# Shaping a minibinder against a Jonesia denitrificans antioxidant protein

The target is the alkyl hydroperoxide reductase/thiol specific antioxidant/Mal allergen protein of Jonesia denitrificans.

Target sequence: MIGVGARPAQRVLRDTHGTPFAVGGVMPRPMCLVFLPFAFSPVCHREVGGLSDRFPAFSDAGVDLVFVTCDPLFSLKAWAEQNRFSGVFLSDFWPHGDLSRAFGVFDETDGFAHRGSFLLDGTGVVRWSTRVGRGESRDLDTHLDALDVVRPGSATFLP

Starting minibinder: MEGIEYLDLSAKYYFKYLNEYLEKYRENGIDEEELKELEEEKKVFIKWMEKLKEKFKNGEIYI

This is the structural model for those sequences.
């Protein structure tokens, strides 16, 4: 997994609505990038649902909330729409695992992304990250707390 | 069984919407290079799903 201070090269993927979406490099807004093993899985459903319910906090901070799985786009689209999840959904299936590998969260043996989250600033630098093991769920409150890292005038950080 | 059912759901929706997409291509003309790309994508997906399902049945993996 890449660490705080890393700056992956930019990739442009299409979201489930067909919209081009840049990840890394200079971006319009900071990004909370959430990698997930599989659409439809119970743990992924709970994590995405929980962050989706908190979408206004990301919007208010000016941060894009972005979910990534290695599912094909059609599968990911069906899952997101059936559950009316908020946020951007990107398929990392074609080429298989390209974005996940760039963030060091691709499982080369089993072909899916580990449960890693990254907060990128508007220049594409990783400012915060977290990861949990298989069968574990991430602490969603830490994602919200991390938003202070990119907020102007945050009391969490001093220049 | 928990664990394998969501792989089956993923495959179900992939093939459903891939087939619907290919029908629209036939109506509007199929680009041979696009068709090759979609067929290669499908082969990779099928192979990947077969491998994962075998590992789940053998107790070799969980997510």
């Amino acid at each position: 997994m890449i660490g705080v201070g890393a700056r992956p090269a930019q990739r442009v993927l299409r979201d489930t609505h067909g919209t081009p979406f840049a990840v890394g490099g200079v971006m319009p807004r900071p990004m909370c990038l959430v990698f997930l093993p599989f659409a439809f899985s119970p743990v992924c459903h709970r994590e995405v649902g929980g962050l989706s319910d908190r979408f206004p906090a990301f919007s208010d901070a000016g941060v894009d909330l972005v979910f990534v799985t290695c599912d094909p786009l059609f599968s990911l689209k069906a899952w997101a729409e059936q559950n009316r999840f908020s946020g951007v959904f990107l398929s990392d299936f074609w080429p298989h695992g390209d974005l996940s590998r760039a963030f060091g969260v691709f499982d080369e043996t089993d072909g899916f992304a580990h449960r890693g989250s990254f907060l990128l600033d508007g220049t594409g630098v990783v400012r915060w990250s977290t990861r949990v093991g298989r069968g574990e769920s991430r602490d969603l409150d830490t994602h919200l707390d991390a938003l202070d890292v990119v907020r102007p005038g945050s009391a969490t950080f001093l220049p | 069984m928990e664990g394998i059912e969501y792989l089956d759901l993923s495959a179900k929706y992939y093939f459903k919407y891939l087939n619907e997409y290919l029908e629209k291509y036939r109506e509007n003309g199929i680009d041979e290079e696009e068709l090759k790309e979609l067929e290669e994508e499908k082969k990779v997906f099928i192979k990947w799903m077969e491998k994962l399902k075998e590992k789940f049945k053998n107790g070799e993996i969980y997510i």

Every structure and binding outcome here is computed, and none is measured.

## The two helices and the target's aromatic surface

Q: How does the starting design respond to Leu18Val in helix 1 plus Glu37Ile in helix 2?

A: Predicted affinity decreases. Val18 keeps leucine's contact with target Phe74, but Ile37 only grazes target Trp94, where glutamate both packs and hydrogen bonds. That loss is a plausible cause, though neither replacement is tested alone.

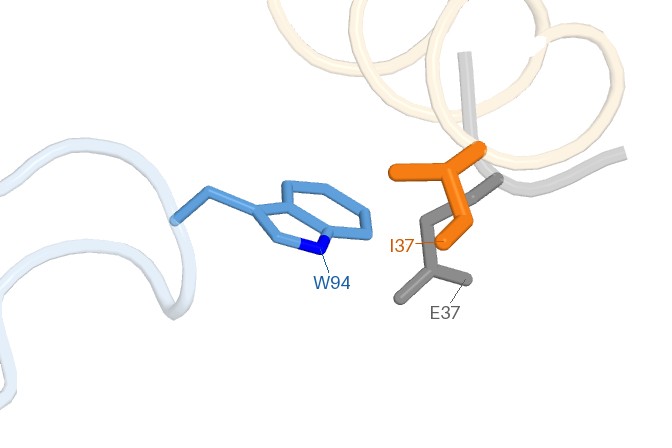
Glu37Ile beside target Trp94, with the old side chain gray, the new one orange and the target's residue blue. Dashes in these pictures mark polar contacts in a single prediction; a bond that most other predictions lack is treated as absent in the text.

Q: What do Glu40Lys and Leu52Glu, both in helix 2, do together?

A: The mutant is predicted to bind far worse. In the starting design, Glu40 rests on target Trp94, and Leu52 on target Phe38 and Asp110. The mutant cannot be placed reliably, so its contacts are unknown, but a carboxylate seems ill suited between a phenyl ring and another acid.

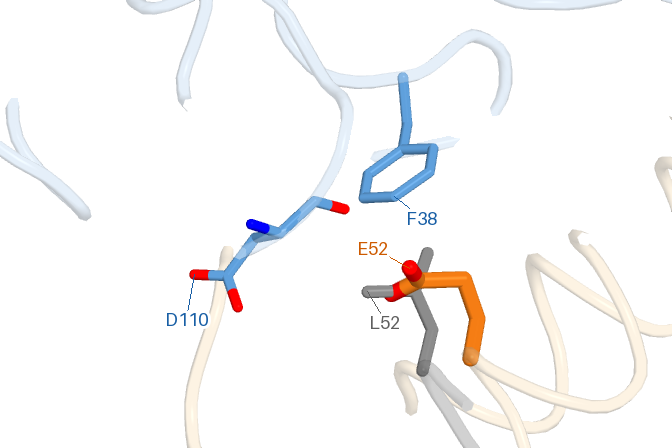
Leu52Glu with target Phe38 and Asp110.

Q: What about Glu41Val with Phe45Met, midway along helix 2?

A: The modelled interface deteriorates sharply, leaving no dependable binding arrangement. Originally, Glu41 lies against target Phe93 and Trp94, and Phe45 against target Pro72 and Phe93. A short, branched valine and a flexible methionine may cover these rings poorly.

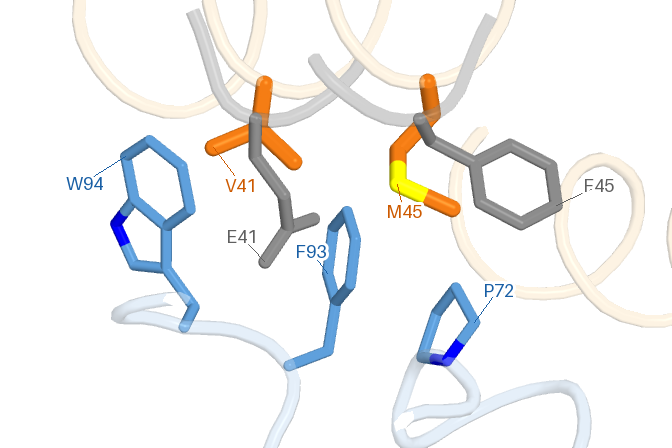
Glu41Val and Phe45Met laid onto the earlier design's pose, with target Pro72, Phe93 and Trp94.

Q: How does Glu41Gln fare by itself?

A: Predicted affinity increases, and this mutant becomes the running best. Gln41 touches target Phe93 and Trp94 just as glutamate does, so the contacts do not explain the gain. A neutral amide of similar shape probably costs less to shield from water beside aromatic rings.

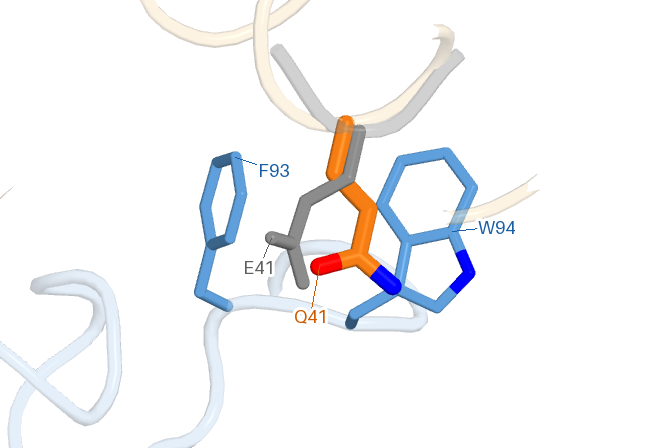
Glu41Gln with target Phe93 and Trp94.

Q: What follows from Tyr14Asp and Leu18Tyr in helix 1?

A: The pair is computed to be strongly unfavorable. Tyr14 covers target Pro72 and Phe74, whereas Asp14 keeps the proline, leaves the ring and hydrogen bonds to the target's Ser75 backbone. Unlike leucine, Tyr18 hardly meets target Phe74, and binder residues 6, 10 and 41 also shed contacts. The new bond apparently cannot repay these losses.

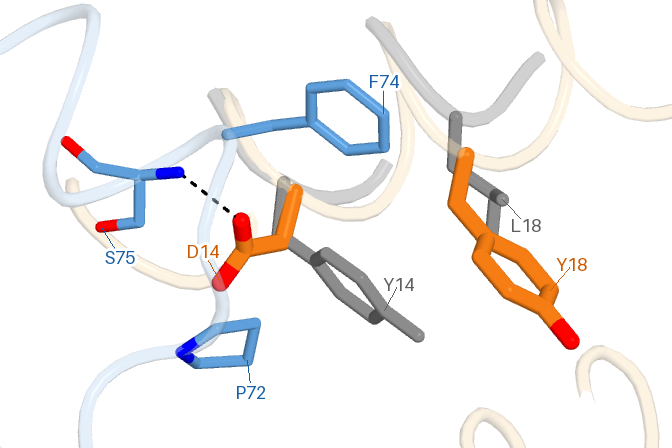
Tyr14Asp and Leu18Tyr with target Pro72, Phe74 and Ser75.

Q: How does Gln41Tyr compare with the running best?

A: It underperforms in silico. Tyr41 retains target Phe93 and Trp94, reaches target Pro72 and hydrogen bonds to the target's Leu73 backbone. Farther along helix 2, however, Trp48 loses target Phe112, and Lys51 loses its bond to the target's Thr109 backbone. The bulky ring may nudge the helix, so that local gains carry a distant cost.

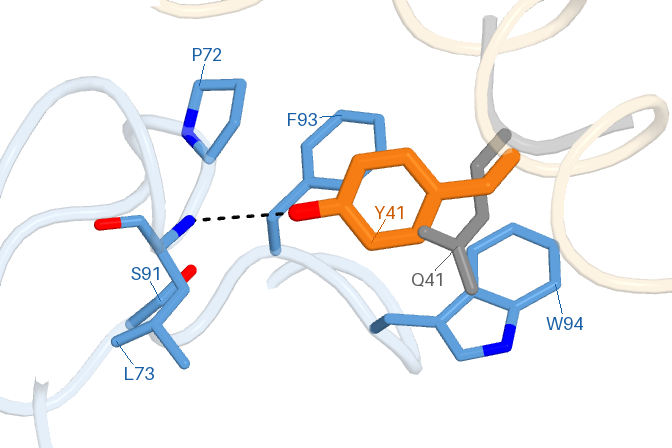
Gln41Tyr among target Pro72, Leu73, Ser91, Phe93 and Trp94.

## Helix 1 and the binder's C-terminal region

Q: What is the effect of Tyr6Val with Ser10Ile, early in helix 1?

A: The modelled interface improves, and both join Gln41 in the running best. Val6 keeps tyrosine's contacts with target Phe38, Phe40 and Ser41, but not Pro42. Ile10 trades serine's side-chain hydrogen bonds to target Asp71 and Ser75 for packing against those residues and target Phe38 and Phe40. Added hydrophobic burial is a likely reason, although the credit cannot be divided between the replacements.

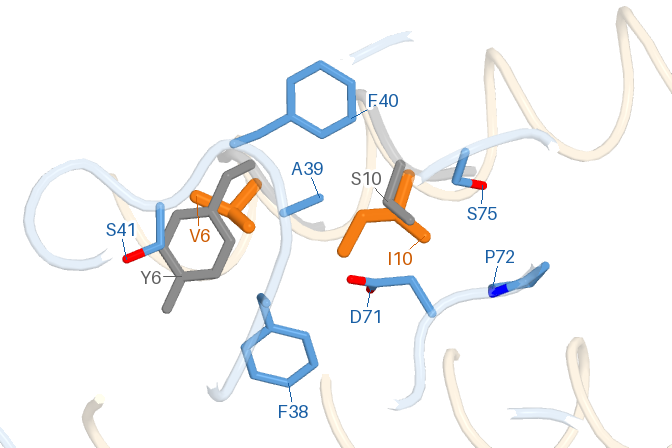
Ser10Ile and Tyr6Val with target residues including Phe38, Phe40, Asp71 and Ser75.

Q: What does Tyr14Asp do alone?

A: The mutant is predicted to bind worse. Asp14 still meets target Pro72, but its backbone lacks the hydrogen bond that Tyr14 makes to target Ser75, and binder Glu37 stops packing against target Trp94. A small, charged group presumably covers proline less well than an aromatic ring does.

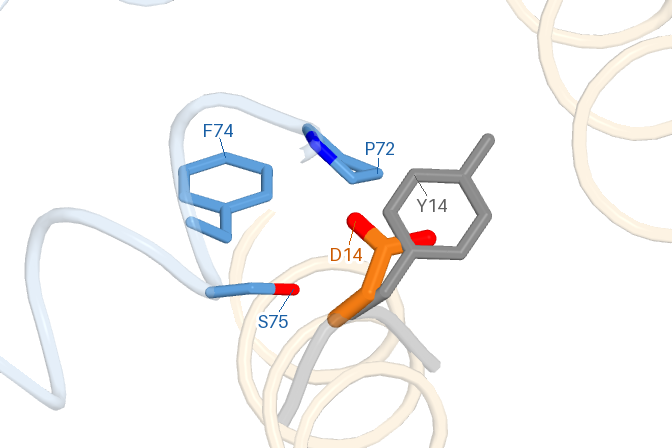
Tyr14Asp with target Pro72, Phe74 and Ser75.

Q: What comes of Lys55Arg, late in helix 2?

A: Predicted affinity is about the same, so lysine stays. Either side chain forms a salt bridge with target Asp110. Arginine adds packing there, while binder Ile63 loses its backbone bond to target Gly135. The shared positive charge may be what counts.

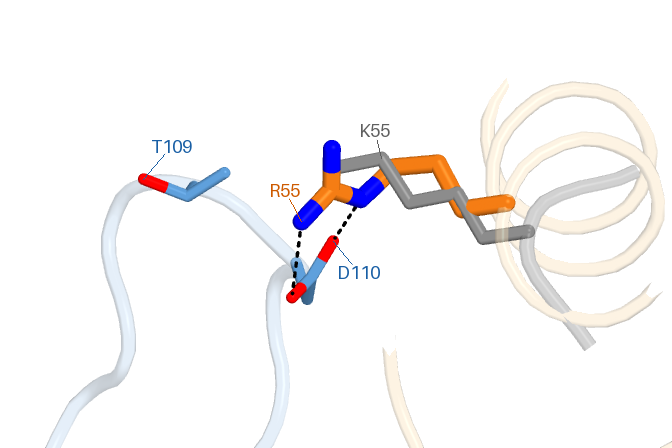
Lys55Arg with target Thr109 and Asp110.

Q: How does Tyr62Glu, in the C-terminal loop, perform?

A: It is computed to be roughly neutral and is not kept. Tyr62 leans on target Arg134, while Glu62 scarcely reaches it and forms no salt bridge despite the opposite charge. This contact seems to contribute little.

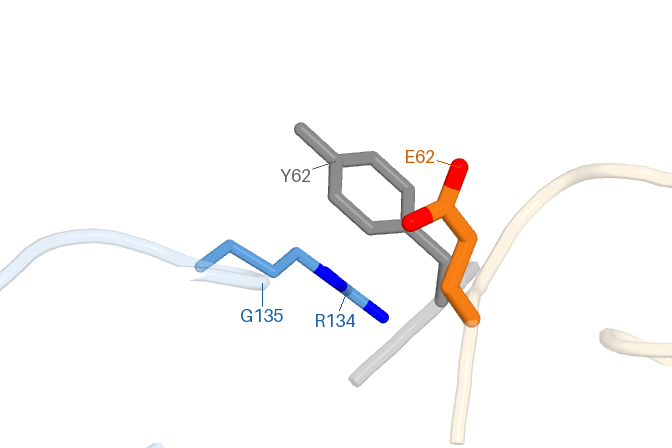
Tyr62Glu with target Arg134 and Gly135.

Q: What happens when Tyr14Asp accompanies Tyr17Gly in helix 1?

A: Predicted affinity decreases. Asp14 holds on to target Pro72 and Ser75, but Gly17 all but loses tyrosine's contact with target Phe74. Glycine also tends to destabilize helices, yet Tyr14Asp is unfavorable alone, so glycine's share is uncertain.

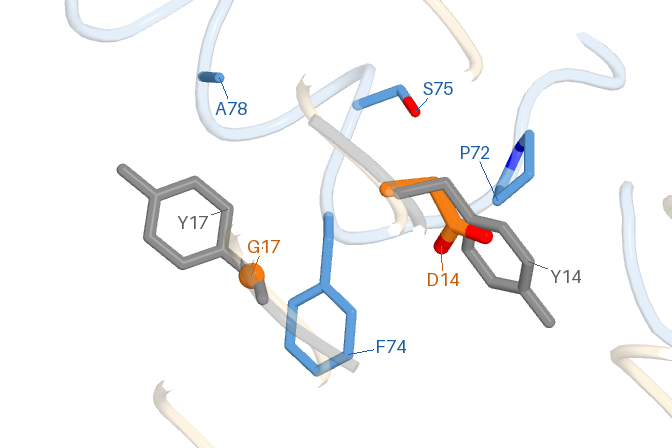
Tyr14Asp and Tyr17Gly with target Pro72, Phe74, Ser75 and Ala78.

Q: And Tyr14Ser in helix 1 with Gln41Glu in helix 2?

A: This mutant underperforms by a wide margin in silico. Ser14 touches target Pro72 but drops the backbone bond to target Ser75, and binder Leu18 parts from target Phe74. Glu41 keeps glutamine's partners while restoring a charge disfavored earlier. Both replacements probably contribute.

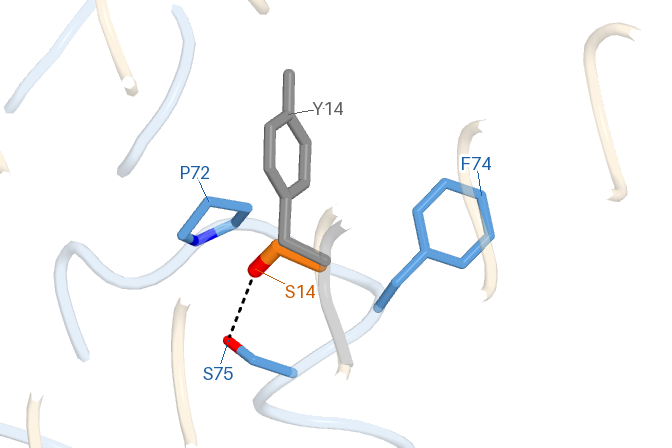
Tyr14Ser with target Pro72, Phe74 and Ser75.

Q: What does Ile61Val do in the C-terminal loop?

A: Predicted binding hardly changes, and isoleucine remains. Ile61 only brushes target Asp110 and Arg134, whereas Val61 settles against target Asp110 and Phe112. The contacts do not explain why this closer packing brings no gain.

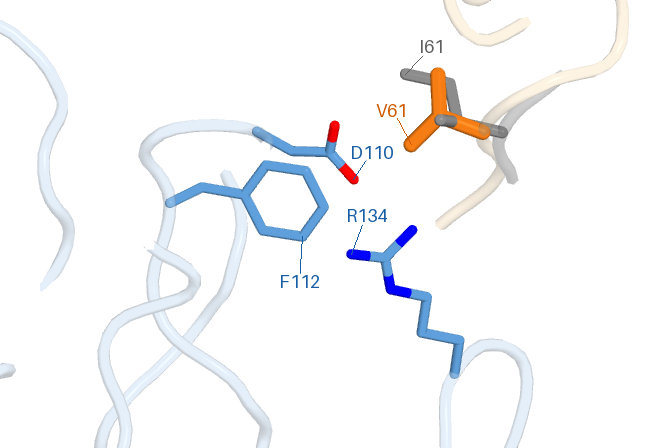
Ile61Val with target Asp110, Phe112 and Arg134.

## Around the target's Phe74, Ser75 and Thr109

Q: How do Tyr14Asp and Leu18Tyr fare now that the binder carries Val6 and Ile10?

A: They are computed to be unfavorable. This time Asp14 preserves the contacts with target Pro72 and Ser75, and Tyr18 lies on target Phe74. Elsewhere, binder Ile10, Glu37 and Gln41 lose packing with target Ser75, Trp94 and Phe93, respectively, which suggests a subtly altered seating.

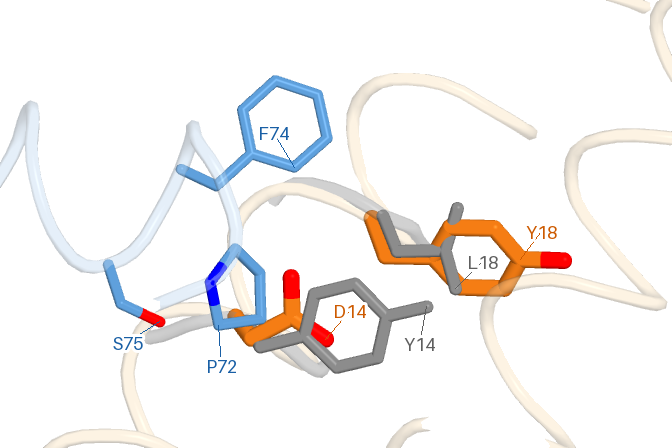
Tyr14Asp and Leu18Tyr beside target Pro72, Phe74 and Ser75.

Q: What results from the charge reversal Lys51Glu in helix 2?

A: The mutant roughly ties the running best in silico and is not adopted. Lys51 hydrogen bonds to the target's Thr109 backbone, while Glu51 has no lasting target contact. Binder Lys55 takes over that bond, which may compensate.

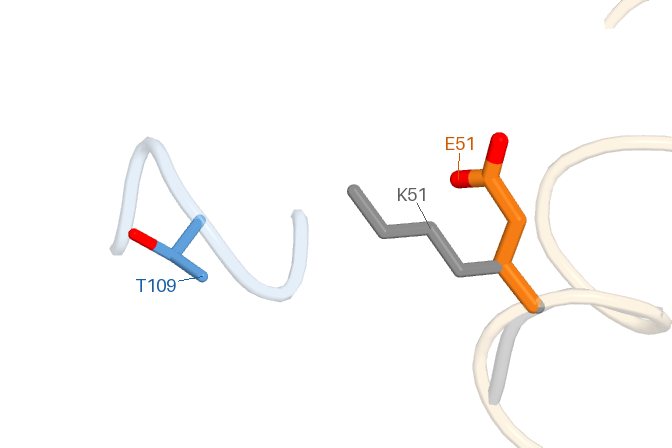
Lys51Glu with target Thr109.

Q: How does the binder respond to Ile10Tyr in helix 1?

A: Predicted affinity decreases steeply. Ile10 nestles among target Phe38, Phe40, Asp71 and Ser75, but with tyrosine no trustworthy complex emerges. Since serine and isoleucine both fit, the ring is probably too large for the space.

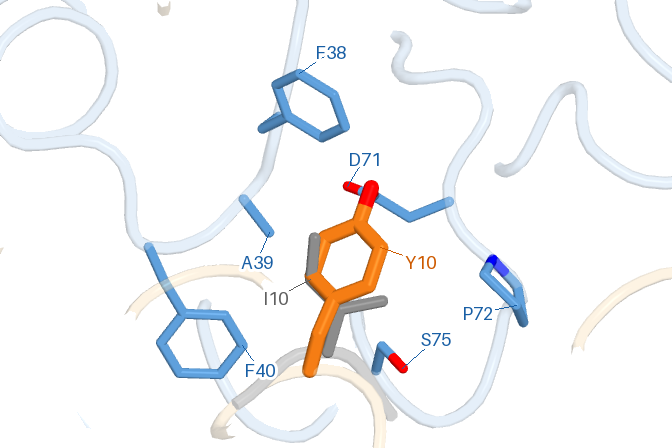
Ile10Tyr with target residues including Phe38, Phe40, Asp71 and Ser75.

Q: What about Tyr17Glu in helix 1 together with Lys55Arg?

A: The modelled interface deteriorates. Glu17 still touches target Phe74, and Arg55 maintains the salt bridge to target Asp110. Because Lys55Arg alone is about neutral, suspicion falls on Glu17, which sets a charge against a hydrophobic ring.

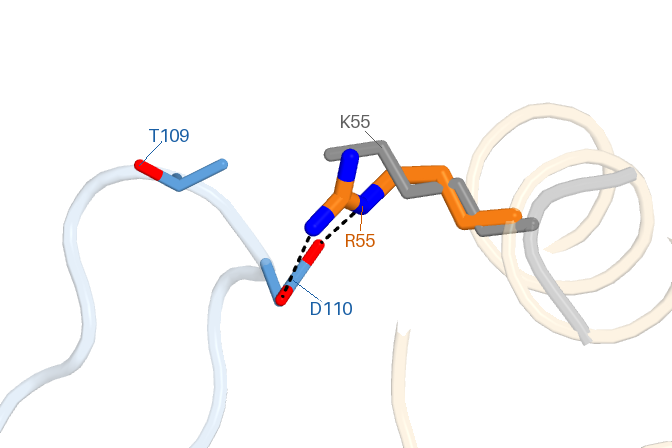
Lys55Arg beside target Thr109 and Asp110.

Q: How does Tyr14Asp combine with Lys51Arg?

A: The combination is predicted to bind worse. Asp14 retains tyrosine's partners, target Pro72 and Ser75, while Arg51 gives up lysine's hydrogen bond and merely skims target Thr109. Tyr14Asp could account for the decline by itself.

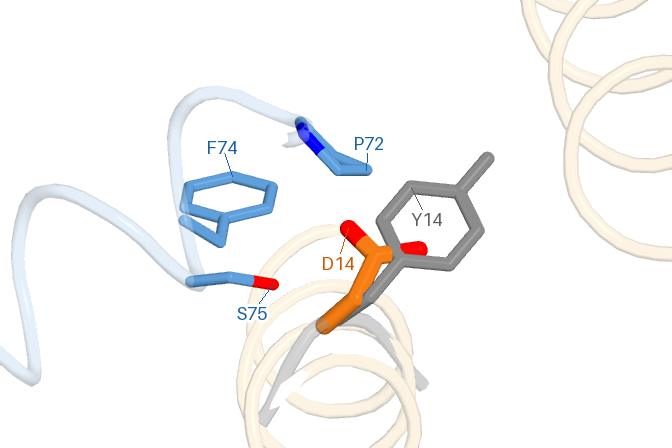
Tyr14Asp near target Pro72, Phe74 and Ser75.

Q: What is the effect of Tyr17Leu in helix 1?

A: Predicted affinity holds about level, and tyrosine stays. Leu17 rests on target Phe74 as tyrosine does, while binder Tyr14 gains contact with that ring and loses its backbone bond to target Ser75. Considered alongside glycine and glutamate, leucine suggests that nonpolar bulk suffices here.

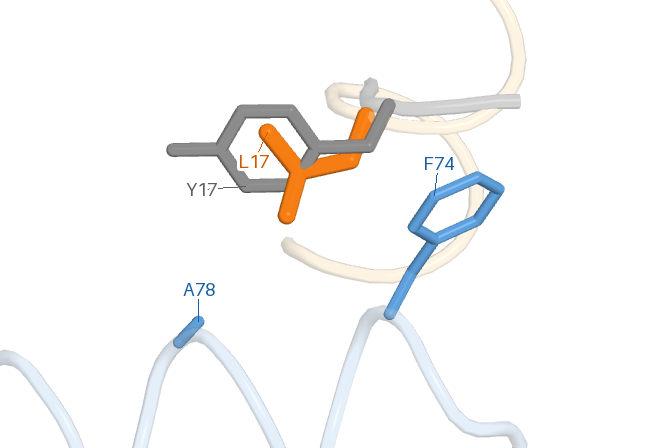
Tyr17Leu with target Phe74 and Ala78.

## The whole interface

The best design carries Tyr6Val, Ser10Ile and Glu41Gln. It is predicted to bind far better than the start, with a confidently modelled interface.

Final sequence: MEGIEVLDLIAKYYFKYLNEYLEKYRENGIDEEELKELEEQKKVFIKWMEKLKEKFKNGEIYI

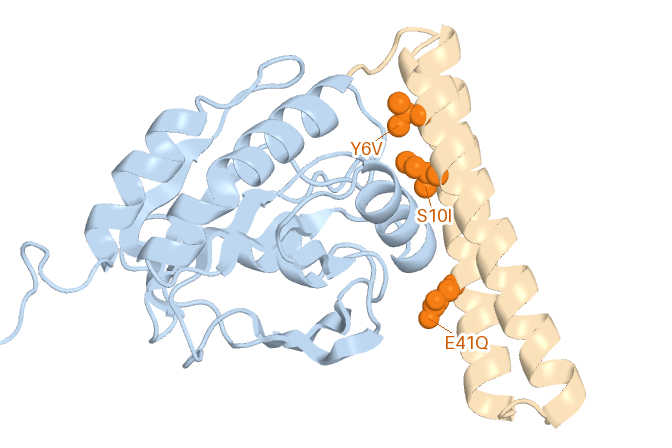
The final complex, with the target pale blue, the binder pale orange and side chains that differ from the start as orange spheres.

On helix 1, the predictions favor valine at 6 paired with isoleucine at 10 against target Phe38 and Phe40, tyrosine at 14 over target Pro72, and hydrophobic side chains at 17 and 18 beside target Phe74.

On helix 2, they favor neutral, medium-sized glutamine at 41 against target Phe93 and Trp94. Binder Glu37, Glu40, Phe45 and Leu52 are worth keeping, though the evidence comes only from paired replacements. Binder Trp48 spans a broad patch, including target Phe38, Phe93 and Phe112, but is never varied. Either lysine or arginine at 55 pairs with target Asp110, and binder positions 51, 61 and 62 tolerate the single replacements tried.

The predictions argue against a large ring at binder position 10 or 41, a small polar residue at 14, and negative charge beside the target's aromatic rings, most clearly at binder position 41 and more tentatively at 17 and 52.